The target was a bacterial tyrosine specific protein phosphatases domain-containing protein.

Target sequence: MNGDKDLSLRWLIPEKIAASHLPSEEDLKEWKRLGINSIVNLLDGWHGKTVAKWERFYGFKVLHVEIEDMSVPTFDELLYIVRWIKSEIEAKRKIIVHCYAGIGRTGTILTAYLLLNGKSLNQALNMAKKIGSLPQSFSQLKMLESLEKMIIEGKVEL

Starting binder sequence: PESIFVDIQIDFLKAILKMPNLSKKKKKAVARFKNIVKEAAEKGDIDEEKFDKELDEILEKIQSD

Here is the predicted structure of the unmutated complex.
């Protein structure tokens, strides 16, 4: 099933935001062909740094925020990432969010984006589940629960 | 051990070697670096700081001129 010529992309919101696993060189070339130019790279360590260099070399605009597997960003990092995504979408660019597997860390960011755009946590998690990018750890879910509470209390917004 | 990460780096370097109009000197430098990375990964002996520096130098060299 691949009528969109999308090899690895799972679209949370069509034409705006997709999830992916760690891209190969072939993935980057295909993303360029599809008109995608913006990446959020969540991979930590040496490999994350080098993949971000390759992504930039192939001409992508890259936000690289290192998050350890099964972990969370700082709250400031989370907000910065979501606001960066919003800014890119407002500029009519399509965004790919990836880590290694494109599931836990990616799902955490995508769920946060949905929360800050008015979804309830249950709605956001269902949307992330449908594309196979669900948060995987207790700390990831706890951060998202805390974020939802802060949004409801009017303490954070985009 | 994440041999998949190393394979991805080597695949990028292989793609660079296929670029048209890359000078023979640049091709030799990229090929040598690729082999060094492959050997270091097989031994489990990657010096991350050295790798980052050498990758930056290779990418800058390719993009210059």
């Amino acid at each position: 099933m691949n009528g969109d010529k999308d090899l690895s992309l799972r679209w949370l919101i069509p034409e705006k935001i997709a999830a992916s696993h760690l891209p190969s060189e072939e993935d980057l070339k295909e993303w360029k062909r599809l008109g995608i130019n913006s990446i959020v790279n969540l991979l930590d360590g040496w490999h994350g740094k080098t993949v971000a260099k390759w992504e930039r070399f192939y001409g992508f605009k890259v936000l690289h925020v290192e998050i350890e597997d099964m972990s969370v960003p700082t709250f400031d990092e989370l907000l910065y990432i979501v606001r960066w995504i919003k800014s890119e979408i407002e500029a009519k660019r399509k965004i790919i969010v990836h880590c290694y597997a494109g599931i836990g860390r990616t799902g955490t960011i995508l769920t946060a984006y949905l929360l800050l755009n008015g979804k309830s946590l249950n709605q956001a998690l269902n949307m992330a589940k449908k594309i196979g990018s669900l948060p995987q750890s207790f700390s990831q879910l706890k951060m998202l629960e805390s974020l939802e509470k802060m949004i409801i209390e009017g303490k954070v917004e985009l | 051990p994440e041999s998949i990460f190393v394979d991805i780096q080597i695949d990028f370097l292989k793609a660079i070697l296929k670029m048209p109009n890359l000078s023979k000197k640049k091709k030799k430098a990229v090929a040598r670096f690729k082999n060094i990375v492959k050997e270091a990964a097989e031994k489990g002996d990657i010096d991350e700081e050295k790798f980052d520096k050498e990758l930056d130098e290779i990418l800058e060299k390719i993009q210059s001129d």

All structures and outcomes described here were computed, and none was confirmed by experiment.

## Trial 1: A15G

The starting design served as the first baseline, the best design so far. The replacement A15G removed a methyl group in binder helix 1 that lay against target E25. Versus the baseline, the variant was predicted to bind about equally well, and it was not kept. G15 only grazed target E25 and Y58. Binder D11 gained a hydrogen bond to the E25 backbone, which may have compensated, while binder D56 stopped packing on target K53.

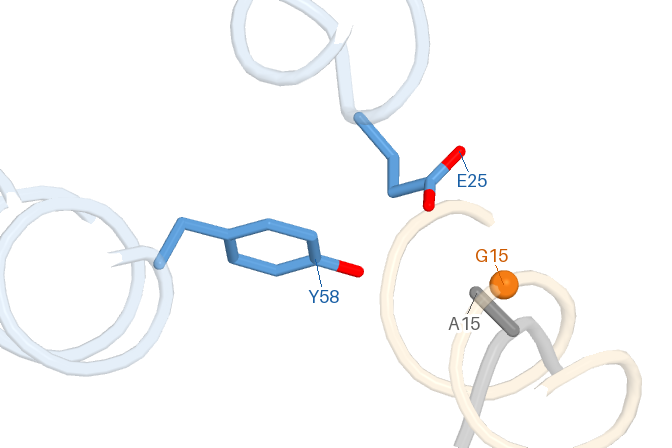
A15G near target E25 and Y58, with the old side chain in gray, the new residue in orange and target residues in blue. The close-ups each come from a single predicted structure, whose polar contacts are dashed; some don't hold up in repeat predictions, and the text doesn't count them.

## Trial 2: F12L and L55M

Binder F12, in helix 1, rested against target S24, E25, L28, W54 and Y58, and binder L55, in helix 3, against target T50 and W54. With F12L and L55M, predicted binding was far looser, and the baseline stood. The variant could not be placed reliably on the target. Leucine may have covered too little of the broad patch beneath the phenyl ring, although L55M could also have contributed.

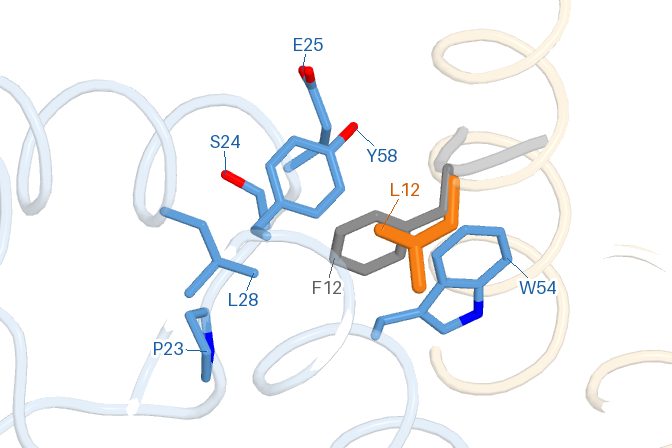
F12L, superposed on the baseline pose, with target P23, S24, E25, L28, W54 and Y58.

## Trial 3: E48Y and L59K

Both replacements lay in binder helix 3, where E48 contacted target W46 and L59 contacted target W54 and F57. The model indicated that E48Y with L59K greatly weakened the interface, and the pair was discarded. No dependable binding geometry emerged. Lysine plausibly brought an unfavorable charge to an aromatic surface close to target K53, but its effect was not separated from that of the tyrosine.

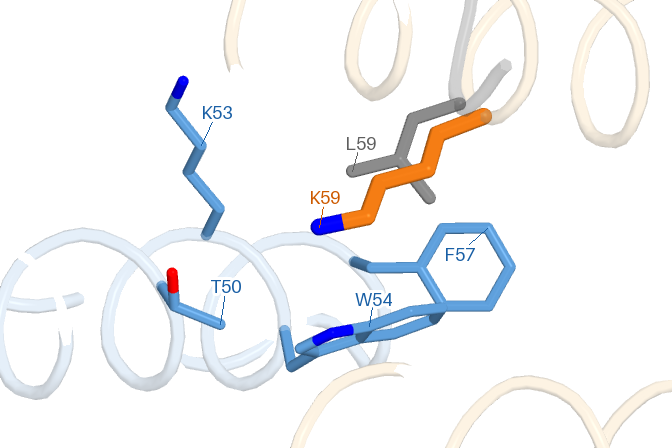
L59K with target T50, K53, W54 and F57.

## Trial 4: F12L and L55A

F12L was next combined with L55A, again altering two binder residues that shared target W54. Versus the baseline, this variant was expected to be a far weaker binder and was not retained. Its position on the target was uncertain. Both side chains became smaller, probably leaving W54 poorly covered. The recurrence of F12L cast suspicion on it, though neither trial tested it alone.

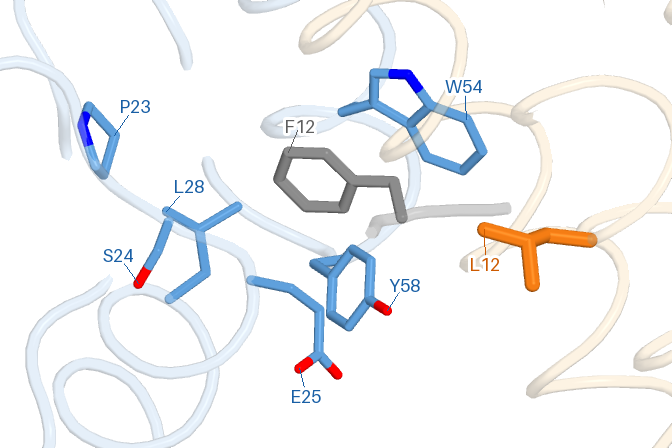
F12L, overlaid on the baseline pose, with target P23, S24, E25, L28, W54 and Y58.

## Trial 5: F51H

Binder F51, in helix 3, packed against target W46 and T50. For F51H, computed binding was much looser, leaving the baseline unchanged. The prediction did not settle on a trustworthy pose. Histidine is aromatic but smaller and more polar than phenylalanine, which suggested that this arrangement needed a hydrophobic ring here, either to meet W46 or to support the binder's own core.

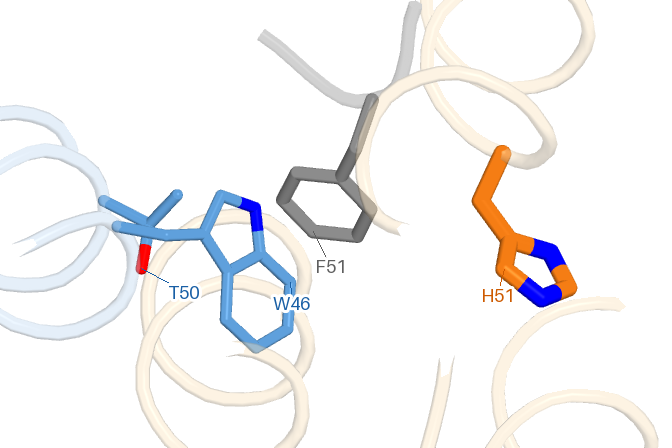
F51H, superposed on the baseline pose, with target W46 and T50.

## Trial 6: P1S and D7A

Neither binder P1, at the amino terminus, nor D7, in helix 1, touched the target consistently. The model indicated that P1S with D7A strengthened the interface, and this variant became the baseline. S1 and A7 also lacked stable contacts, so the interface offered no direct explanation. Alanine favors helices more than aspartate does and may have steadied helix 1, but the replacements were not tested separately.

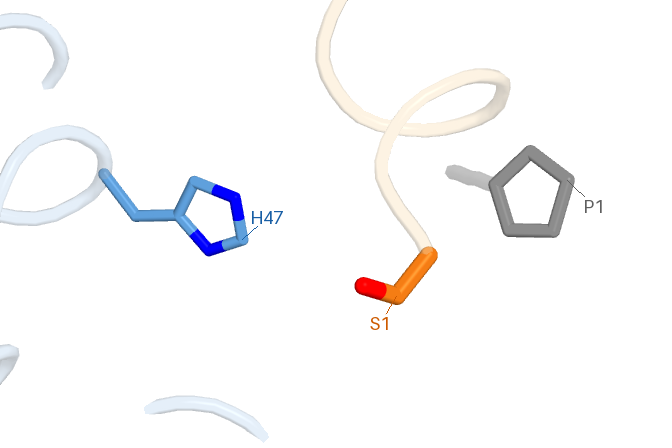
P1S near target H47, with the previous binder superposed on the new pose.

## Trial 7: I4L

In the new baseline, binder I4 in helix 1 made only glancing contact with target loop residue Y100. The I4L variant was predicted to be a much weaker binder and was set aside. It yielded no reliable pose. So marginal a contact did not account for so large a response to an exchange between isomers.

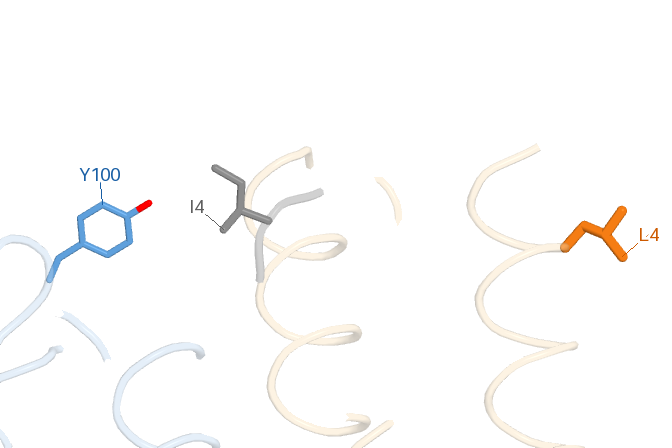
I4L, overlaid on the baseline pose, with target Y100.

## Trial 8: L55F and Q63M

In binder helix 3, L55 lay against target T50, K53 and W54, and Q63 against target F57. With L55F and Q63M, expected binding was far looser, and neither was adopted. Both new side chains kept the same partners. However, binder F51 lost target W46, and binder D52 gained packing on W46 while losing a backbone hydrogen bond with target K53. The bulkier phenylalanine may have nudged the helix, although Q63M could not be excluded.

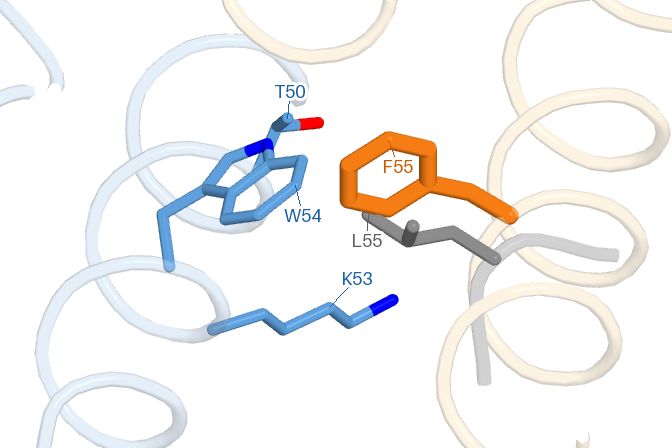
L55F with target T50, K53 and W54.

## Trial 9: I4M and L59F

Binder I4 brushed target Y100, while binder L59 sat against target W54 and F57. According to the model, I4M with L59F severely weakened the interface, so the baseline remained. The complex could not be modelled with confidence. A rigid ring may have fitted poorly in the space that leucine occupied beside the target's aromatic residues, but either replacement could have been responsible.

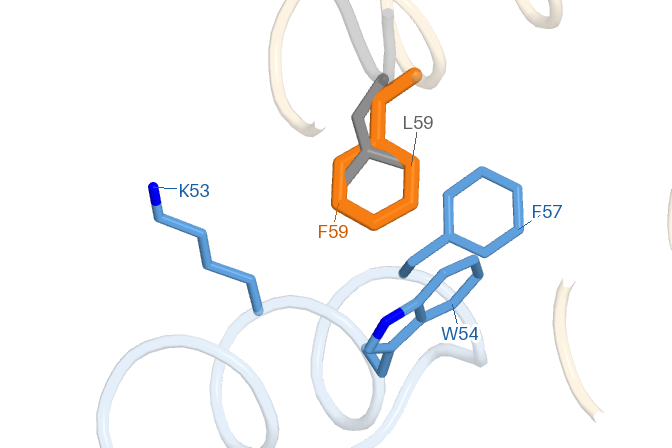
L59F with target K53, W54 and F57.

## Trial 10: Q9E and F12S

In binder helix 1, Q9 was hydrogen bonded to target W54, and F12 still covered target S24, E25, L28, W54 and Y58. Versus the baseline, the variant carrying Q9E and F12S was predicted to bind far more weakly and was dropped. Its placement was again unresolved. Adding a charge beside W54 while removing a large nonpolar side chain probably made this face too polar, though the two effects were inseparable.

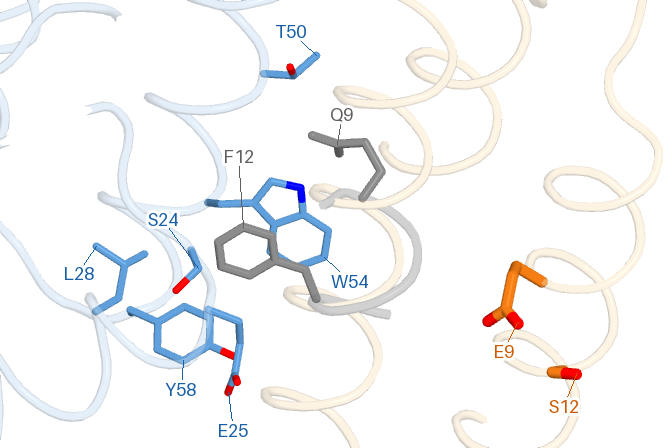
F12S and Q9E, superposed on the baseline pose, with target S24, E25, L28, T50, W54 and Y58.

## Trial 11: F5I

Binder F5, in helix 1, contacted target W46, H47 and T50. For F5I, modelled binding was looser, and phenylalanine was retained. I5 still met W46 and H47 but no longer reached T50. The shorter, branched side chain presumably filled this site less completely than a flat ring.

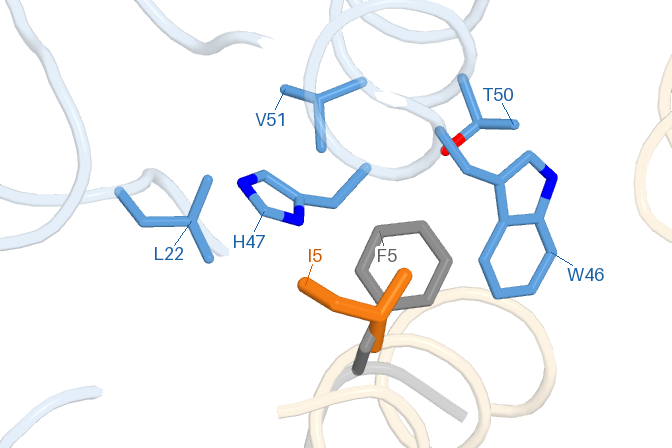
F5I with target L22, W46, H47, T50 and V51.

## Trial 12: Q9M

Q9M replaced the binder amide that was hydrogen bonded to target W54 with a nonpolar side chain of similar length. The model indicated a much stronger interface, and the variant became the baseline.

M9 itself only skimmed target T50, but the binder shifted on the target. Binder I4 gained packing on target H47, and binder I8 on H47 and T50, while binder F12 left target S24, E25 and L28. The predicted gain therefore seemed to come from repositioning. Releasing the hydrogen bond may have let the hydrophobic face of helix 1 settle more favorably.

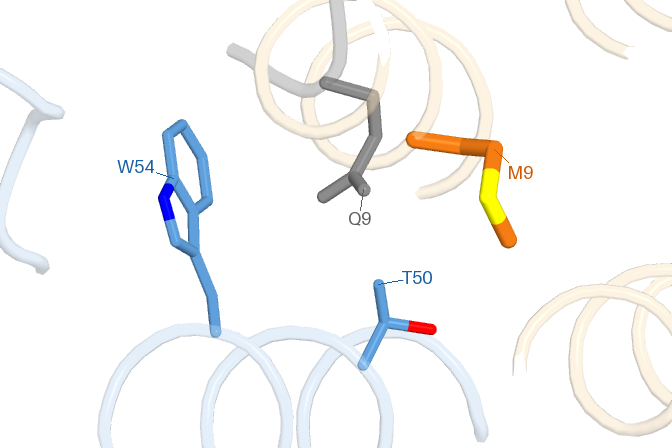
Q9M with target T50 and W54.

## Trial 13: F5L and E48D

In the shifted pose, binder F5 lay against target W46 and H47, and binder E48 against W46. Versus the baseline, the variant with F5L and E48D was computed to be a far weaker binder and was not kept. Both residues retained their partners. Binder D52 lost a hydrogen bond to target T50, while binder I62 and Q63 gained contact with target F57. The outcome agreed with a preference for a ring at position 5, as F5I had suggested, but the shorter acid at position 48 may also have mattered.

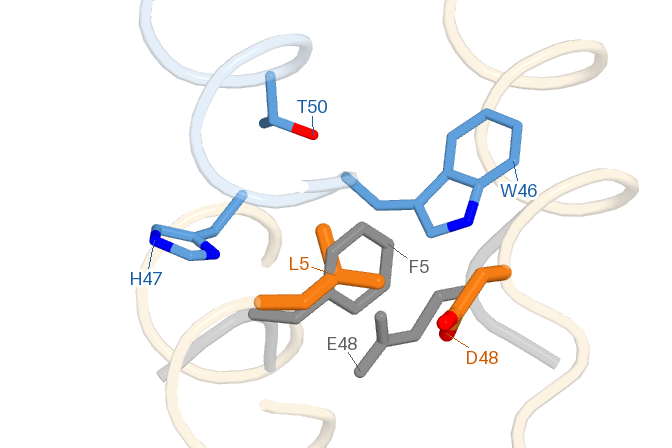
F5L and E48D with target W46, H47 and T50.

## Trial 14: I8G and K18R

Binder I8 was seated against target H47, T50, V51 and W54, and binder K18, further along helix 1, formed a salt bridge with target E25. With I8G and K18R, predicted binding was much looser, and the baseline held. G8 had no consistent contact, and binder A15 lost target W54. R18 preserved the salt bridge but lay near the like charge of target K29. Glycine both empties a packing site and destabilizes helices, making I8G the likelier cause, although it was not isolated.

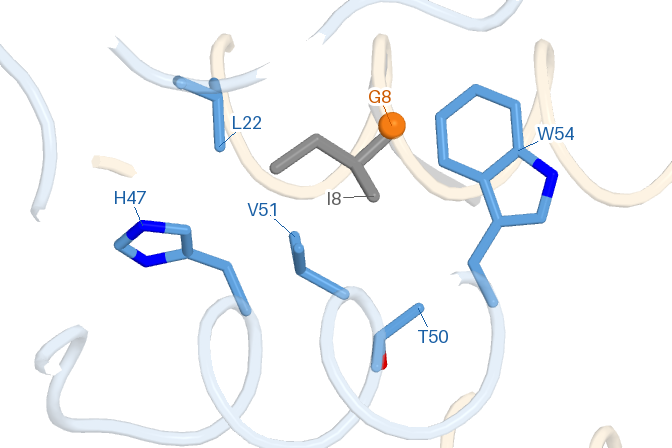
I8G with target L22, H47, T50, V51 and W54.

## Trial 15: I4L and A15S

Binder I4 now packed against target H47 and Y100, and binder A15 against target W54. The model indicated that I4L with A15S left the interface about as strong, and the pair was not carried forward. Both residues kept their contacts, and S15 added a hydrogen bond to target E25. That gain may have been offset elsewhere, as binder D52 lost hydrogen bonds with target T50 and K53, and binder D56 lost packing on K53. The contrast with trial 7 suggested that tolerance of I4L depended on the pose or the accompanying sequence.

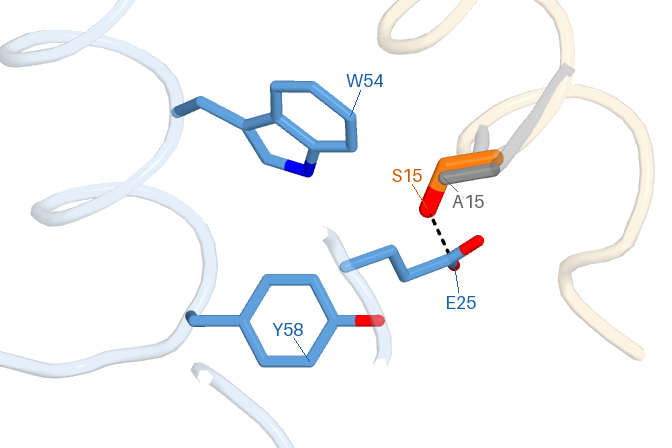
A15S with target E25, W54 and Y58.

## Trial 16: I8V and M19E

Binder I8 contacted target H47, T50, V51 and W54, and M19, in the loop after binder helix 1, contacted target F57. Versus the baseline, the variant with I8V and M19E was predicted to be the stronger binder, and it became the new baseline.

V8 gave up H47 but held the remaining partners, and E19 still lay against F57. Binder D52 and D56 lost the same contacts as in trial 15, so these appeared dispensable. The contacts did not explain the improvement, and neither replacement could be credited alone. Unlike glycine, valine preserved a nonpolar group at position 8.

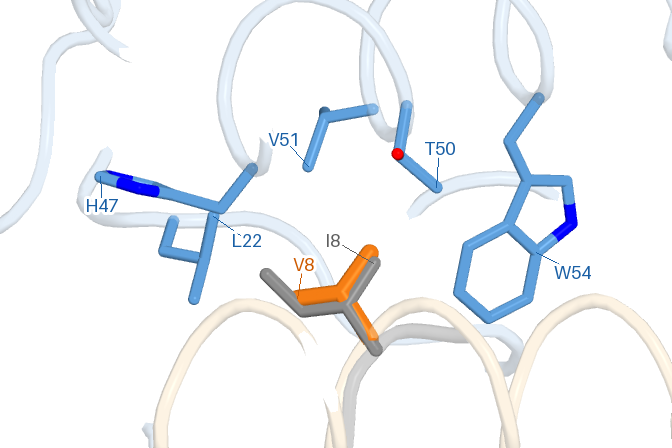
I8V with target L22, H47, T50, V51 and W54.

## Trial 17: I4L and K18R

Binder I4 lay against target H47 and Y100, while binder K18 paired with target E25 close to the positive charge of target K29. With I4L and K18R, expected binding was on par with the baseline, which was retained. L4 kept both partners, and R18 maintained the salt bridge without approaching K29. Either basic residue seemed adequate, further implicating I8G in trial 14.

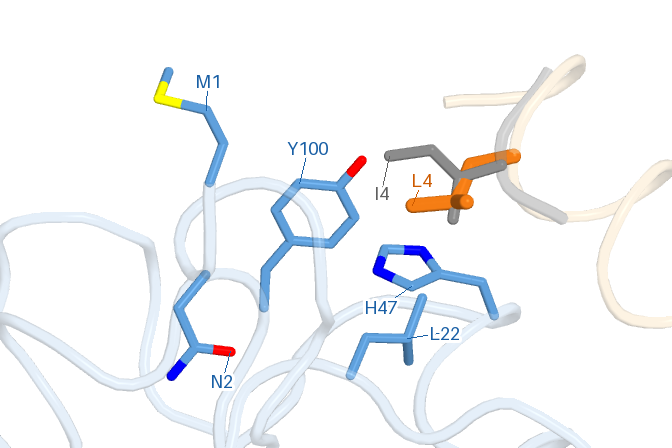
I4L with target M1, N2, L22, H47 and Y100.

## Trial 18: E48P

Binder E48, near the start of helix 3, packed against target W46. In the model, E48P left the interface essentially intact, and it was not adopted. P48 still contacted W46. Proline is often tolerated in a helix's first turn, and this contact apparently did not require a charge.

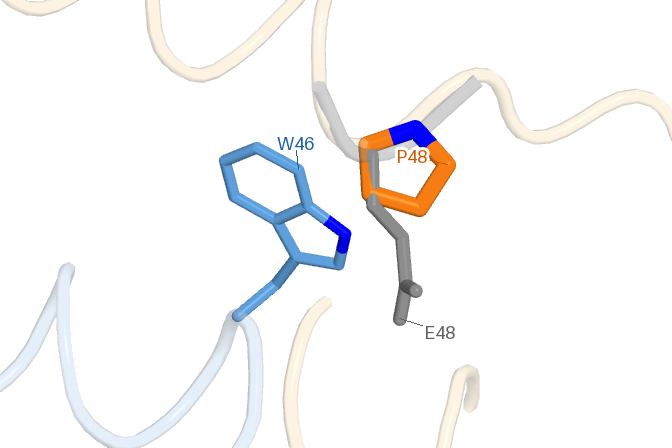
E48P with target W46.

## Final design and target preferences

The best design was that of trial 16, carrying P1S, D7A, I8V, Q9M and M19E. Its interface was modelled with confidence, and it was predicted to bind far better than the starting design.

Final binder sequence: SESIFVAVMIDFLKAILKEPNLSKKKKKAVARFKNIVKEAAEKGDIDEEKFDKELDEILEKIQSD

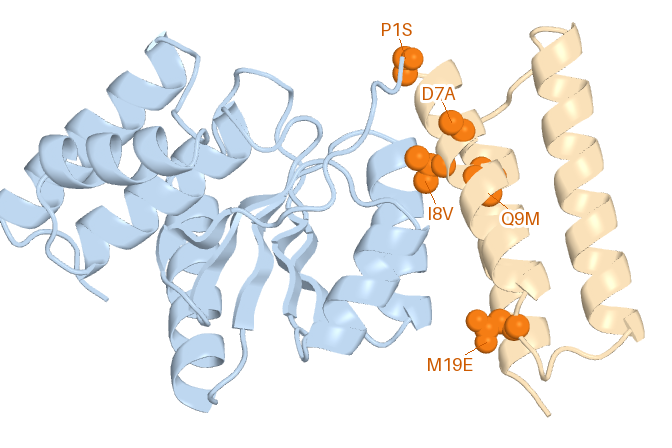
The final complex, with the target in pale blue, the binder in pale orange and side chains that differ from the start as orange spheres.

The predictions favored a largely hydrophobic binder face along target W46, H47, T50, V51, W54 and F57. This meant phenylalanine at binder position 5 against W46 and H47, a branched aliphatic residue at 8 against T50, V51 and W54, and isoleucine or leucine at 4 against H47 and Y100. Binder F12, I16 and L59 covered target F57, with F12 also meeting W54. Methionine was strongly preferred to glutamine at position 9, apparently through its effect on the pose.

Charged residues bordered this face, with binder K18 paired to target E25 and binder D52 and D56 to target K53. Position 15 accepted the small residues tried, and position 48 accepted proline.

The predictions disfavored isoleucine at binder position 5 and histidine at 51. They also disfavored every variant that put glycine at 8, shrank F12, or altered L55 or L59, although these replacements always had a partner, and those at 12, 51, 55 and 59 were tried only before the pose shifted.